The target is the Myb-like domain of the Arabidopsis thaliana trihelix transcription factor ASR3: RWTRQEILVLIQGKRVAENRVRRGRAAGMALGSGQMEPKWASVSSYCKRHGVNRGPVQCRKRWSNLA

The starting design is an 86-residue minibinder: SFLDASSDDDLGGLSREDARIAILTARVLFDGAPDMPRARREFERLVAEGEYGEAIDVFAETYPPRHPSEVPPEMLEILRTFRANQ

The predicted pose of the binder on its target:
Amino acid sequence: RWTRQEILVLIQGKRVAENRVRRGRAAGMALGSGQMEPKWASVSSYCKRHGVNRGPVQCRKRWSNLA
Amino acid sequence: SFLDASSDDDLGGLSREDARIAILTARVLFDGAPDMPRARREFERLVAEGEYGEAIDVFAETYPPRHPSEVPPEMLEILRTFRANQ
């Protein structure tokens, strides 16, 4: 079960990963992506750096339950 | 999920993705702050009605003044953009 603090880290990681996709799209490499689908490995890496030991599948599943 | 609809109505000038992030973050923070039940109730009412910009405004005017150190940096960035658009 995810704690409240772990969920905050997940949300932060999702946004940081989305910002990386946006910057790549601005450089013209990512075509027509209206869906801001981050690499969940990047979100998981963010979580782990912030003390939340959750894998990419766990992060994606938890996010889908929030959103 | 919420904000998946085709309407970009009142998002307070935020992108759909940033509005989603802001609402989810605010909900988690309000859920952890029993000292402001009226603000939490108003926030949730506005979200349920699809008044997302007004919901973000309720959060911005109530939570950070009381719990400034608890607001994540990414949320502070979104709130700066939100305020700049007002």

The site is mostly helical. It combines nonpolar target residues (Ile7, Leu8, Ile11, Trp63, Leu66, Ala67) with polar and charged ones (Arg4, Gln5, Gln12, Arg15, Glu18), and the binder faces it mainly with helices 1 and 4.

All structures and binding effects described here are computed, not measured. Each design adds mutations to the template, meaning the best design so far. Residues belong to the binder unless marked as the target's.

## Design 1: Ile78

Helix 4 takes tyrosine in place of Ile78, which rests against target Arg15. Computed binding is about level, and the template stays. Tyr78 finds no steady partner, and Asp18 and Glu77 lose their salt bridges to target Arg15. New contacts, including a bridge from Glu17 to target Lys14, may compensate.

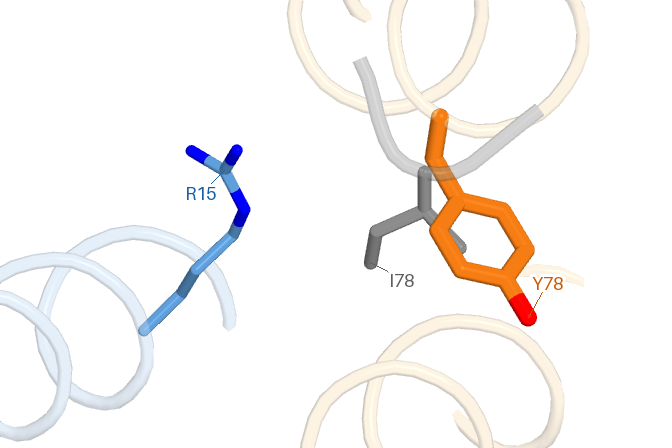
Tyrosine (orange) in place of Ile78 (gray), with target Arg15 (blue). Here and below, any dashes link polar atoms that lie close in one sampled model; the text follows the consensus of the predictions, so the two can differ.

## Design 2: Glu17 and Gly32

Helix 1 takes arginine in place of Glu17, which grazes target Glu18, Arg22 and Met36, and aspartate in place of Gly32, which grazes target Arg4. The design underperforms in silico and is dropped. Asp32 forms a salt bridge with target Arg4, and Arg17 hydrogen-bonds to target Asn19. However, Arg17 also lies near target Arg15 and Arg22, where repulsion may outweigh those gains.

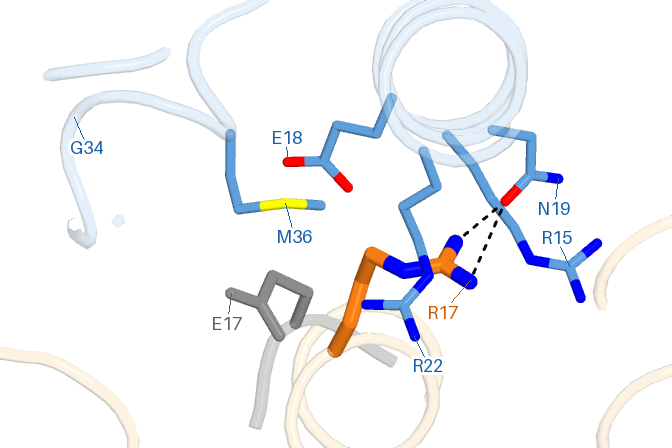
Arginine in place of Glu17, with target Arg15, Glu18, Asn19 and Arg22.

## Design 3: Glu17, Asp18 and Glu77

This design has tyrosine in place of Glu17, glutamine in place of Asp18 and tyrosine in place of Glu77. Glu17 is peripheral, Asp18 pairs with target Arg15 and Arg22, and Glu77 with target Arg15. The modelled interface deteriorates sharply, and the mutations are discarded. No reliable bound arrangement emerges, possibly because acids facing the target's arginines are gone.

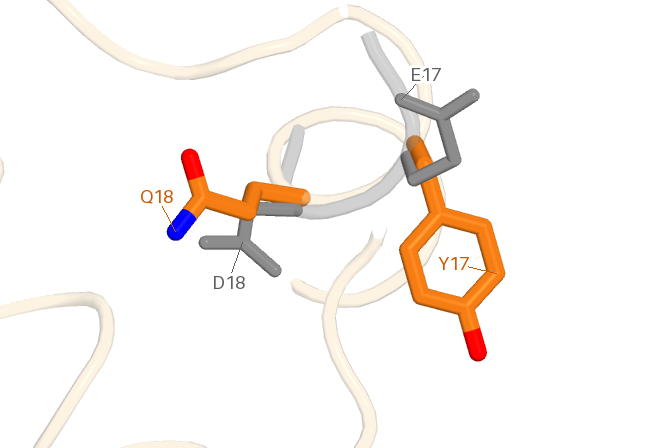
Tyrosine in place of Glu17 and glutamine in place of Asp18, with the old binder overlaid on the new pose.

## Design 4: Leu24

Helix 1 takes alanine in place of Leu24, which nestles against target Trp63 and Leu66. Computed binding goes down, so leucine stays. Ala24 still reaches target Trp63 but not target Leu66, suggesting that a methyl group is too small for this hydrophobic patch.

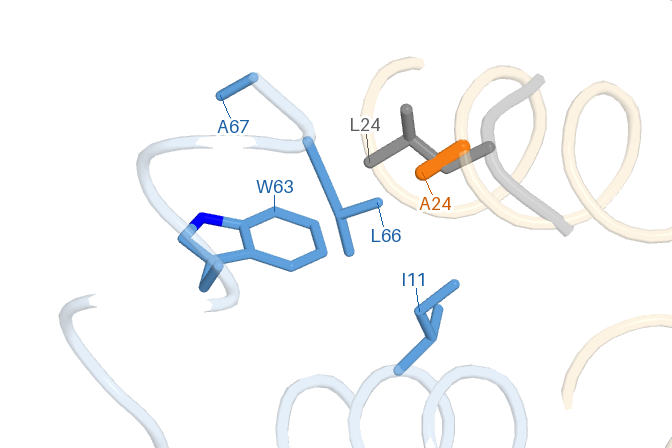
Alanine in place of Leu24, with target Ile11, Trp63, Leu66 and Ala67.

## Design 5: Glu42 and Glu61

Arginine goes in place of both Glu42 (helix 2) and Glu61 (helix 3), neither in steady contact with the target. The design outperforms the template in silico and replaces it. The arginines make no lasting contact either, so the contacts do not explain the gain.

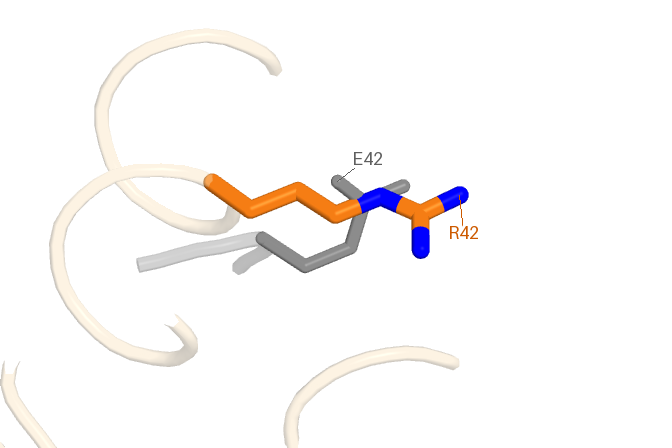
Arginine in place of Glu42, with no target residue close enough to draw.

## Design 6: Gly32 and Pro34

Aspartate in place of Gly32, which brushes target Arg4, comes with glutamate in place of Pro34, a loop residue with no steady partner. The modelled interface deteriorates, and neither is kept. Asp32 again bridges to target Arg4 and Glu34 stays unengaged, while Val28 leaves target Arg4 and Leu29 leaves target Leu8. The bridge may not repay the lost packing.

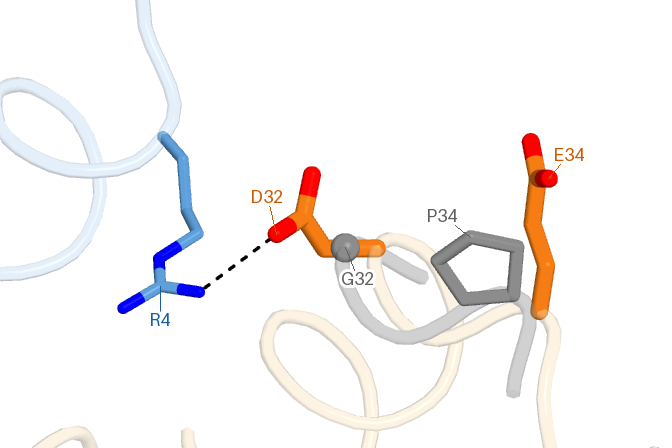
Aspartate in place of Gly32 and glutamate in place of Pro34, with target Arg4.

## Design 7: Leu24

Valine goes in place of Leu24, the neighbour of target Trp63 and Leu66. Computed binding holds about steady, leaving the template unchanged. Val24 keeps both contacts and adds target Ile11 and Ala67, though Ile21 loses target Ile11. Unlike alanine, valine seems large enough to cover the patch.

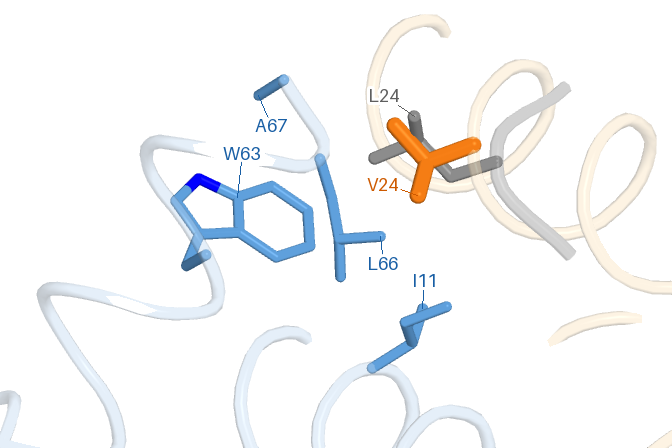
Valine in place of Leu24, with target Ile11, Trp63, Leu66 and Ala67.

## Design 8: Glu17, Ile21 and Leu24

Helix 1 takes glutamine in place of Glu17 and tryptophan in place of both Ile21 and Leu24. In this template Glu17 pairs with target Arg22 near target Glu18, Ile21 lies against target Ile11 and Arg15, and Leu24 against target Trp63 and Leu66. Computed binding goes down steeply, and the design is dropped. Gln17 hydrogen-bonds to target Glu18 and Arg22, and both tryptophans keep the old partners and add others, but Ile78 loses target Arg15. The rings may be too bulky, although no single mutation can be blamed.

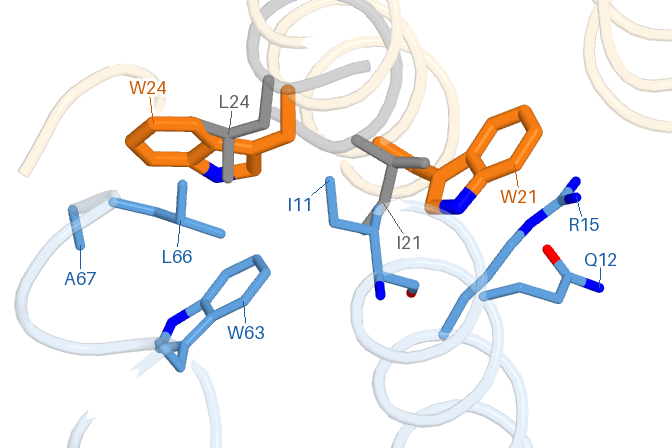
Tryptophan in place of Ile21 and Leu24, with target Ile11, Gln12, Arg15, Trp63 and Leu66.

## Design 9: Glu54, Asp57 and Pro65

Helix 3 takes arginine in place of Glu54, serine in place of Asp57 and alanine in place of Pro65, all positions without steady target contact. The modelled interface improves slightly, making this the template. The new residues are equally unengaged, so contacts offer no explanation.

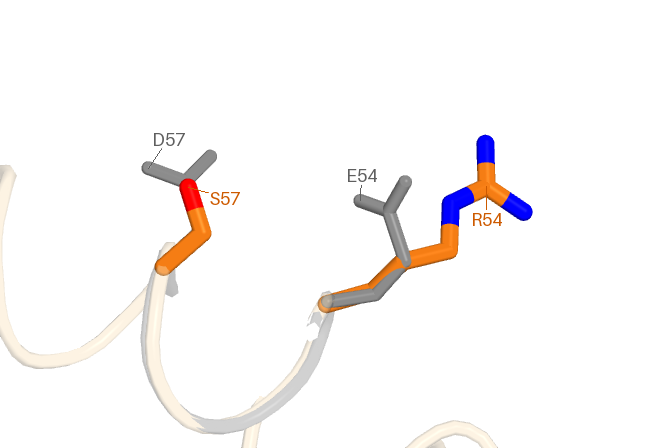
Arginine in place of Glu54 and serine in place of Asp57, with no target residue in range.

## Design 10: Asp18

Helix 1 takes tyrosine in place of Asp18, a salt-bridge partner of target Arg15. The design underperforms in silico and is set aside. Tyr18 has no steady contact, Leu29 loses target Leu8, and Ile78 loses target Arg15. Removing the charge probably loosens the surrounding interface.

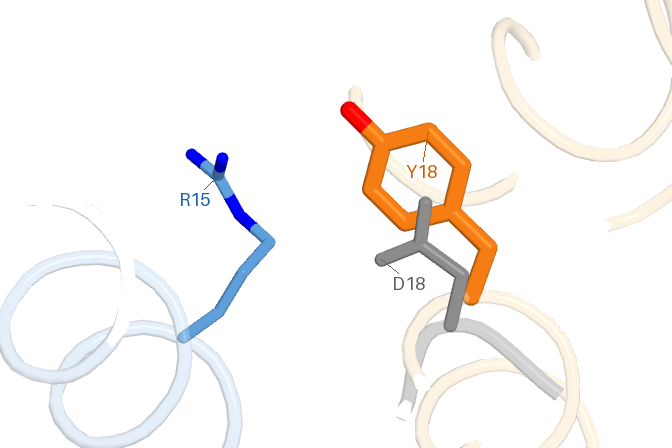
Tyrosine in place of Asp18, with target Arg15.

## Design 11: Arg20, Asp31 and Ile78

The mutations are isoleucine in place of Arg20, glutamate in place of Asp31 and phenylalanine in place of Ile78. Arg20 has no steady partner, Asp31 skims target Arg4, and Ile78 leans on target Arg15. The design roughly ties in silico and is not adopted. Ile20 reaches target Trp63, while Glu31 and Phe78 repeat the old contacts. Asp18 switches from target Arg15 to target Arg22, perhaps an even trade.

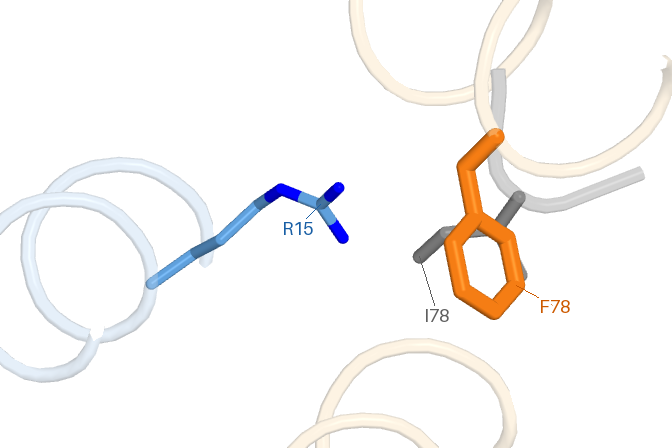
Phenylalanine in place of Ile78, with target Arg15.

## Design 12: Ser6 and Asp8

Leucine goes in place of Ser6 and serine in place of Asp8, loop positions with no lasting target contact. Computed binding goes down slightly, and the template stands. Neither new residue engages the target, and Glu70 gains contacts with target Arg4 and Gln5, which leaves the dip unexplained.

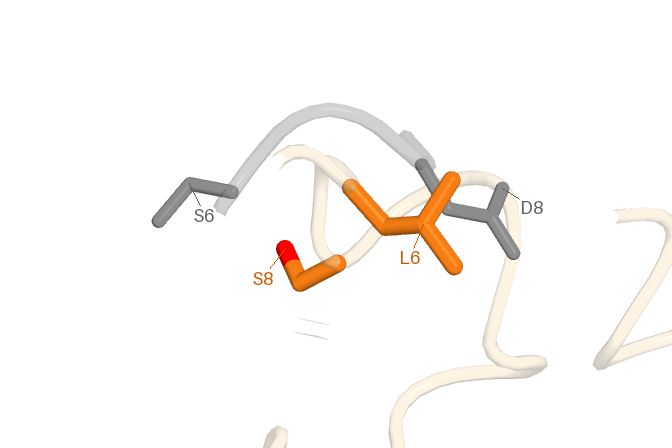
Leucine in place of Ser6 and serine in place of Asp8, with no target residue in range.

## Design 13: Val28

Helix 1 takes tryptophan in place of Val28, which sits against target Arg4 and Leu8. The modelled interface deteriorates severely, so valine stays. The binder can no longer be placed reliably, probably because the indole ring does not fit the space that valine fills.

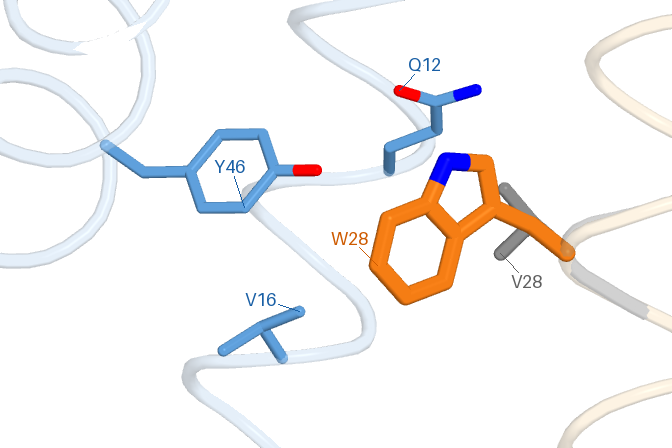
Tryptophan in place of Val28, with the old binder overlaid on the new pose and target Gln12, Val16 and Tyr46 drawn.

## Design 14: Asp18

Glutamine goes in place of Asp18, which pairs with target Arg15. The design underperforms in silico by a wide margin and is discarded. Gln18 only grazes that arginine, Ile21 loses target Ile11, and Ile78 loses target Arg15. A neutral amide apparently cannot stand in for the carboxylate, even though Glu17 now bridges to target Arg15.

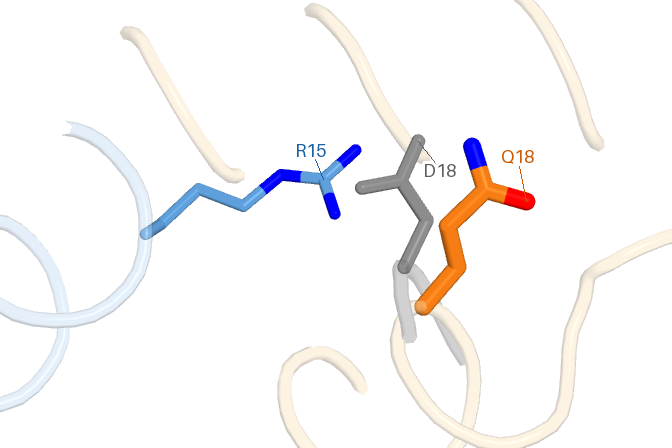
Glutamine in place of Asp18, with target Arg15.

## Design 15: Leu24 and Gly32

Valine in place of Leu24, which touches target Trp63 and Leu66, joins tyrosine in place of Gly32, which skims target Arg4. Computed binding is essentially unchanged, and neither is carried forward. Val24 repeats its contacts from design 7, and Tyr32 lies against target Arg4. Val28 loses target Arg4 and Leu8, so gains and losses may cancel.

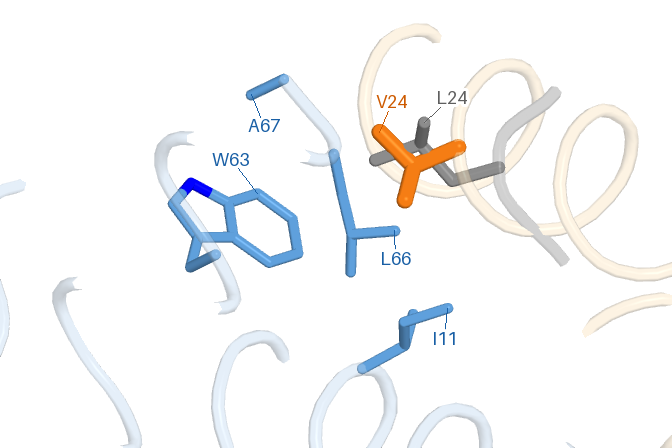
Valine in place of Leu24, with target Ile11, Trp63, Leu66 and Ala67.

## Design 16: Glu74

Helix 4 takes aspartate in place of Glu74, which rests on target Gln12. Computed binding goes up slightly, and this becomes the template. Asp74 forms a salt bridge with target Arg15, alongside Asp18 and Glu77. The shorter side chain seems to position the same charge better.

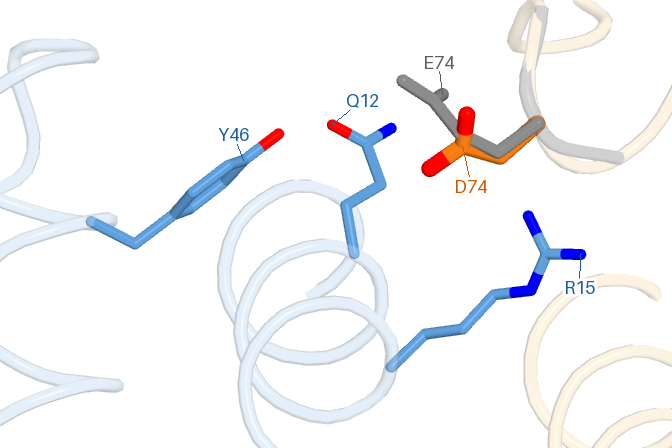
Aspartate in place of Glu74, with target Gln12, Arg15 and Tyr46.

## Design 17: Arg27

Helix 1 takes valine in place of Arg27, which only brushes target Leu66. The design performs about equally in silico, and the template is retained. Val27 has no steady partner, while Asp31 gains a salt bridge to target Arg4. The old contact probably contributes little.

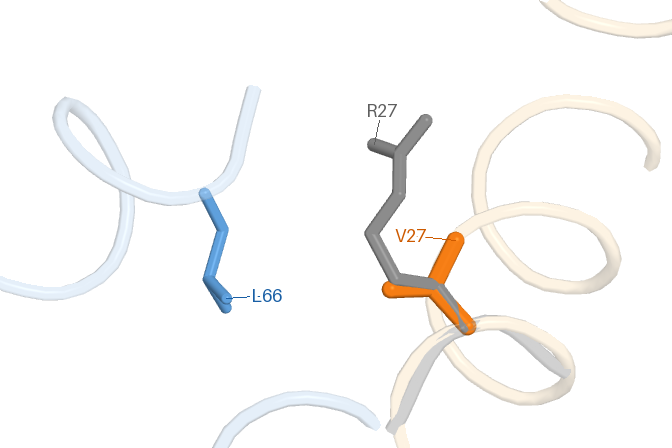
Valine in place of Arg27, with target Leu66.

## Design 18: Asp18, Leu24 and Gly32

This design has threonine in place of Asp18, methionine in place of Leu24 and tryptophan in place of Gly32. Asp18 pairs with target Arg15, Leu24 covers target Trp63 and Leu66, and Gly32 grazes target Arg4. Computed binding goes down sharply, and the mutations are dropped. Met24 keeps the patch and adds target Ala67, and Trp32 meets target Arg4, but neither Thr18 nor Asp74 bridges to target Arg15. Losing Asp18 is a likely cause, given designs 10 and 14, though the other mutations may contribute.

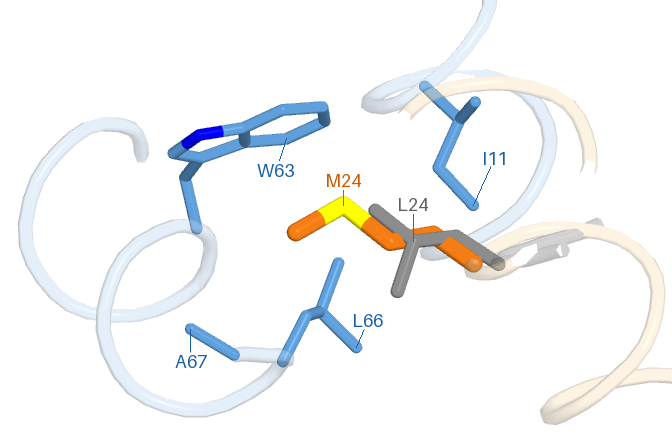
Methionine in place of Leu24, with target Ile11, Trp63, Leu66 and Ala67.

## The final design

The best overall is design 16: SFLDASSDDDLGGLSREDARIAILTARVLFDGAPDMPRARRRFERLVAEGEYGRAISVFARTYPARHPSEVPPDMLEILRTFRANQ

It carries arginine in place of Glu42, Glu54 and Glu61, serine in place of Asp57, alanine in place of Pro65 and aspartate in place of Glu74. It far outperforms the starting design in silico, and its interface is predicted with confidence.

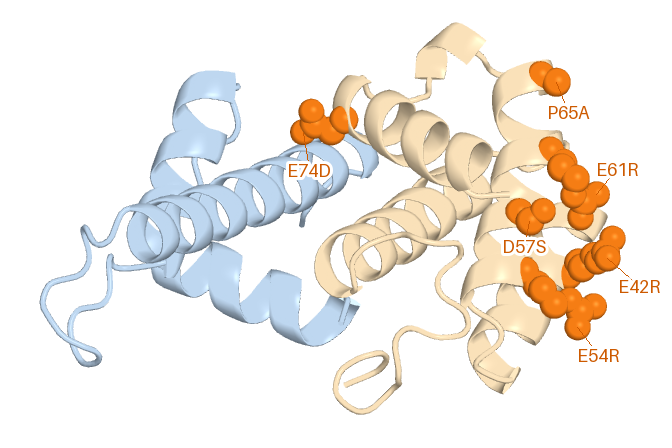
The final complex, with the target pale blue, the binder pale orange and the side chains that differ from the start as orange spheres.

## What the target wants

The predictions favor acidic side chains around target Arg15, supplied by Asp18, Asp74 and Glu77, with Ile78 packed alongside. Asp18 has the strongest support, since every design that replaces it underperforms in silico.

They also favor medium-sized aliphatic residues along helix 1: Ile21 against target Ile11, Arg15 and Trp63, Leu24 against target Trp63 and Leu66, Val28 against target Arg4 and Leu8, and Leu29 against target Leu8. Position 24 tolerates valine, and position 78 an aromatic ring. The grouped mutations in helices 2 and 3, which make the binder less negative, help for reasons the contacts do not reveal.

The predictions argue against neutral residues at position 18, alanine at 24 and tryptophan at 28. Paired tryptophans at 21 and 24, and aspartate at 32, also look unfavorable, though they appear only alongside other mutations. Extra contacts alone do not reliably raise computed binding.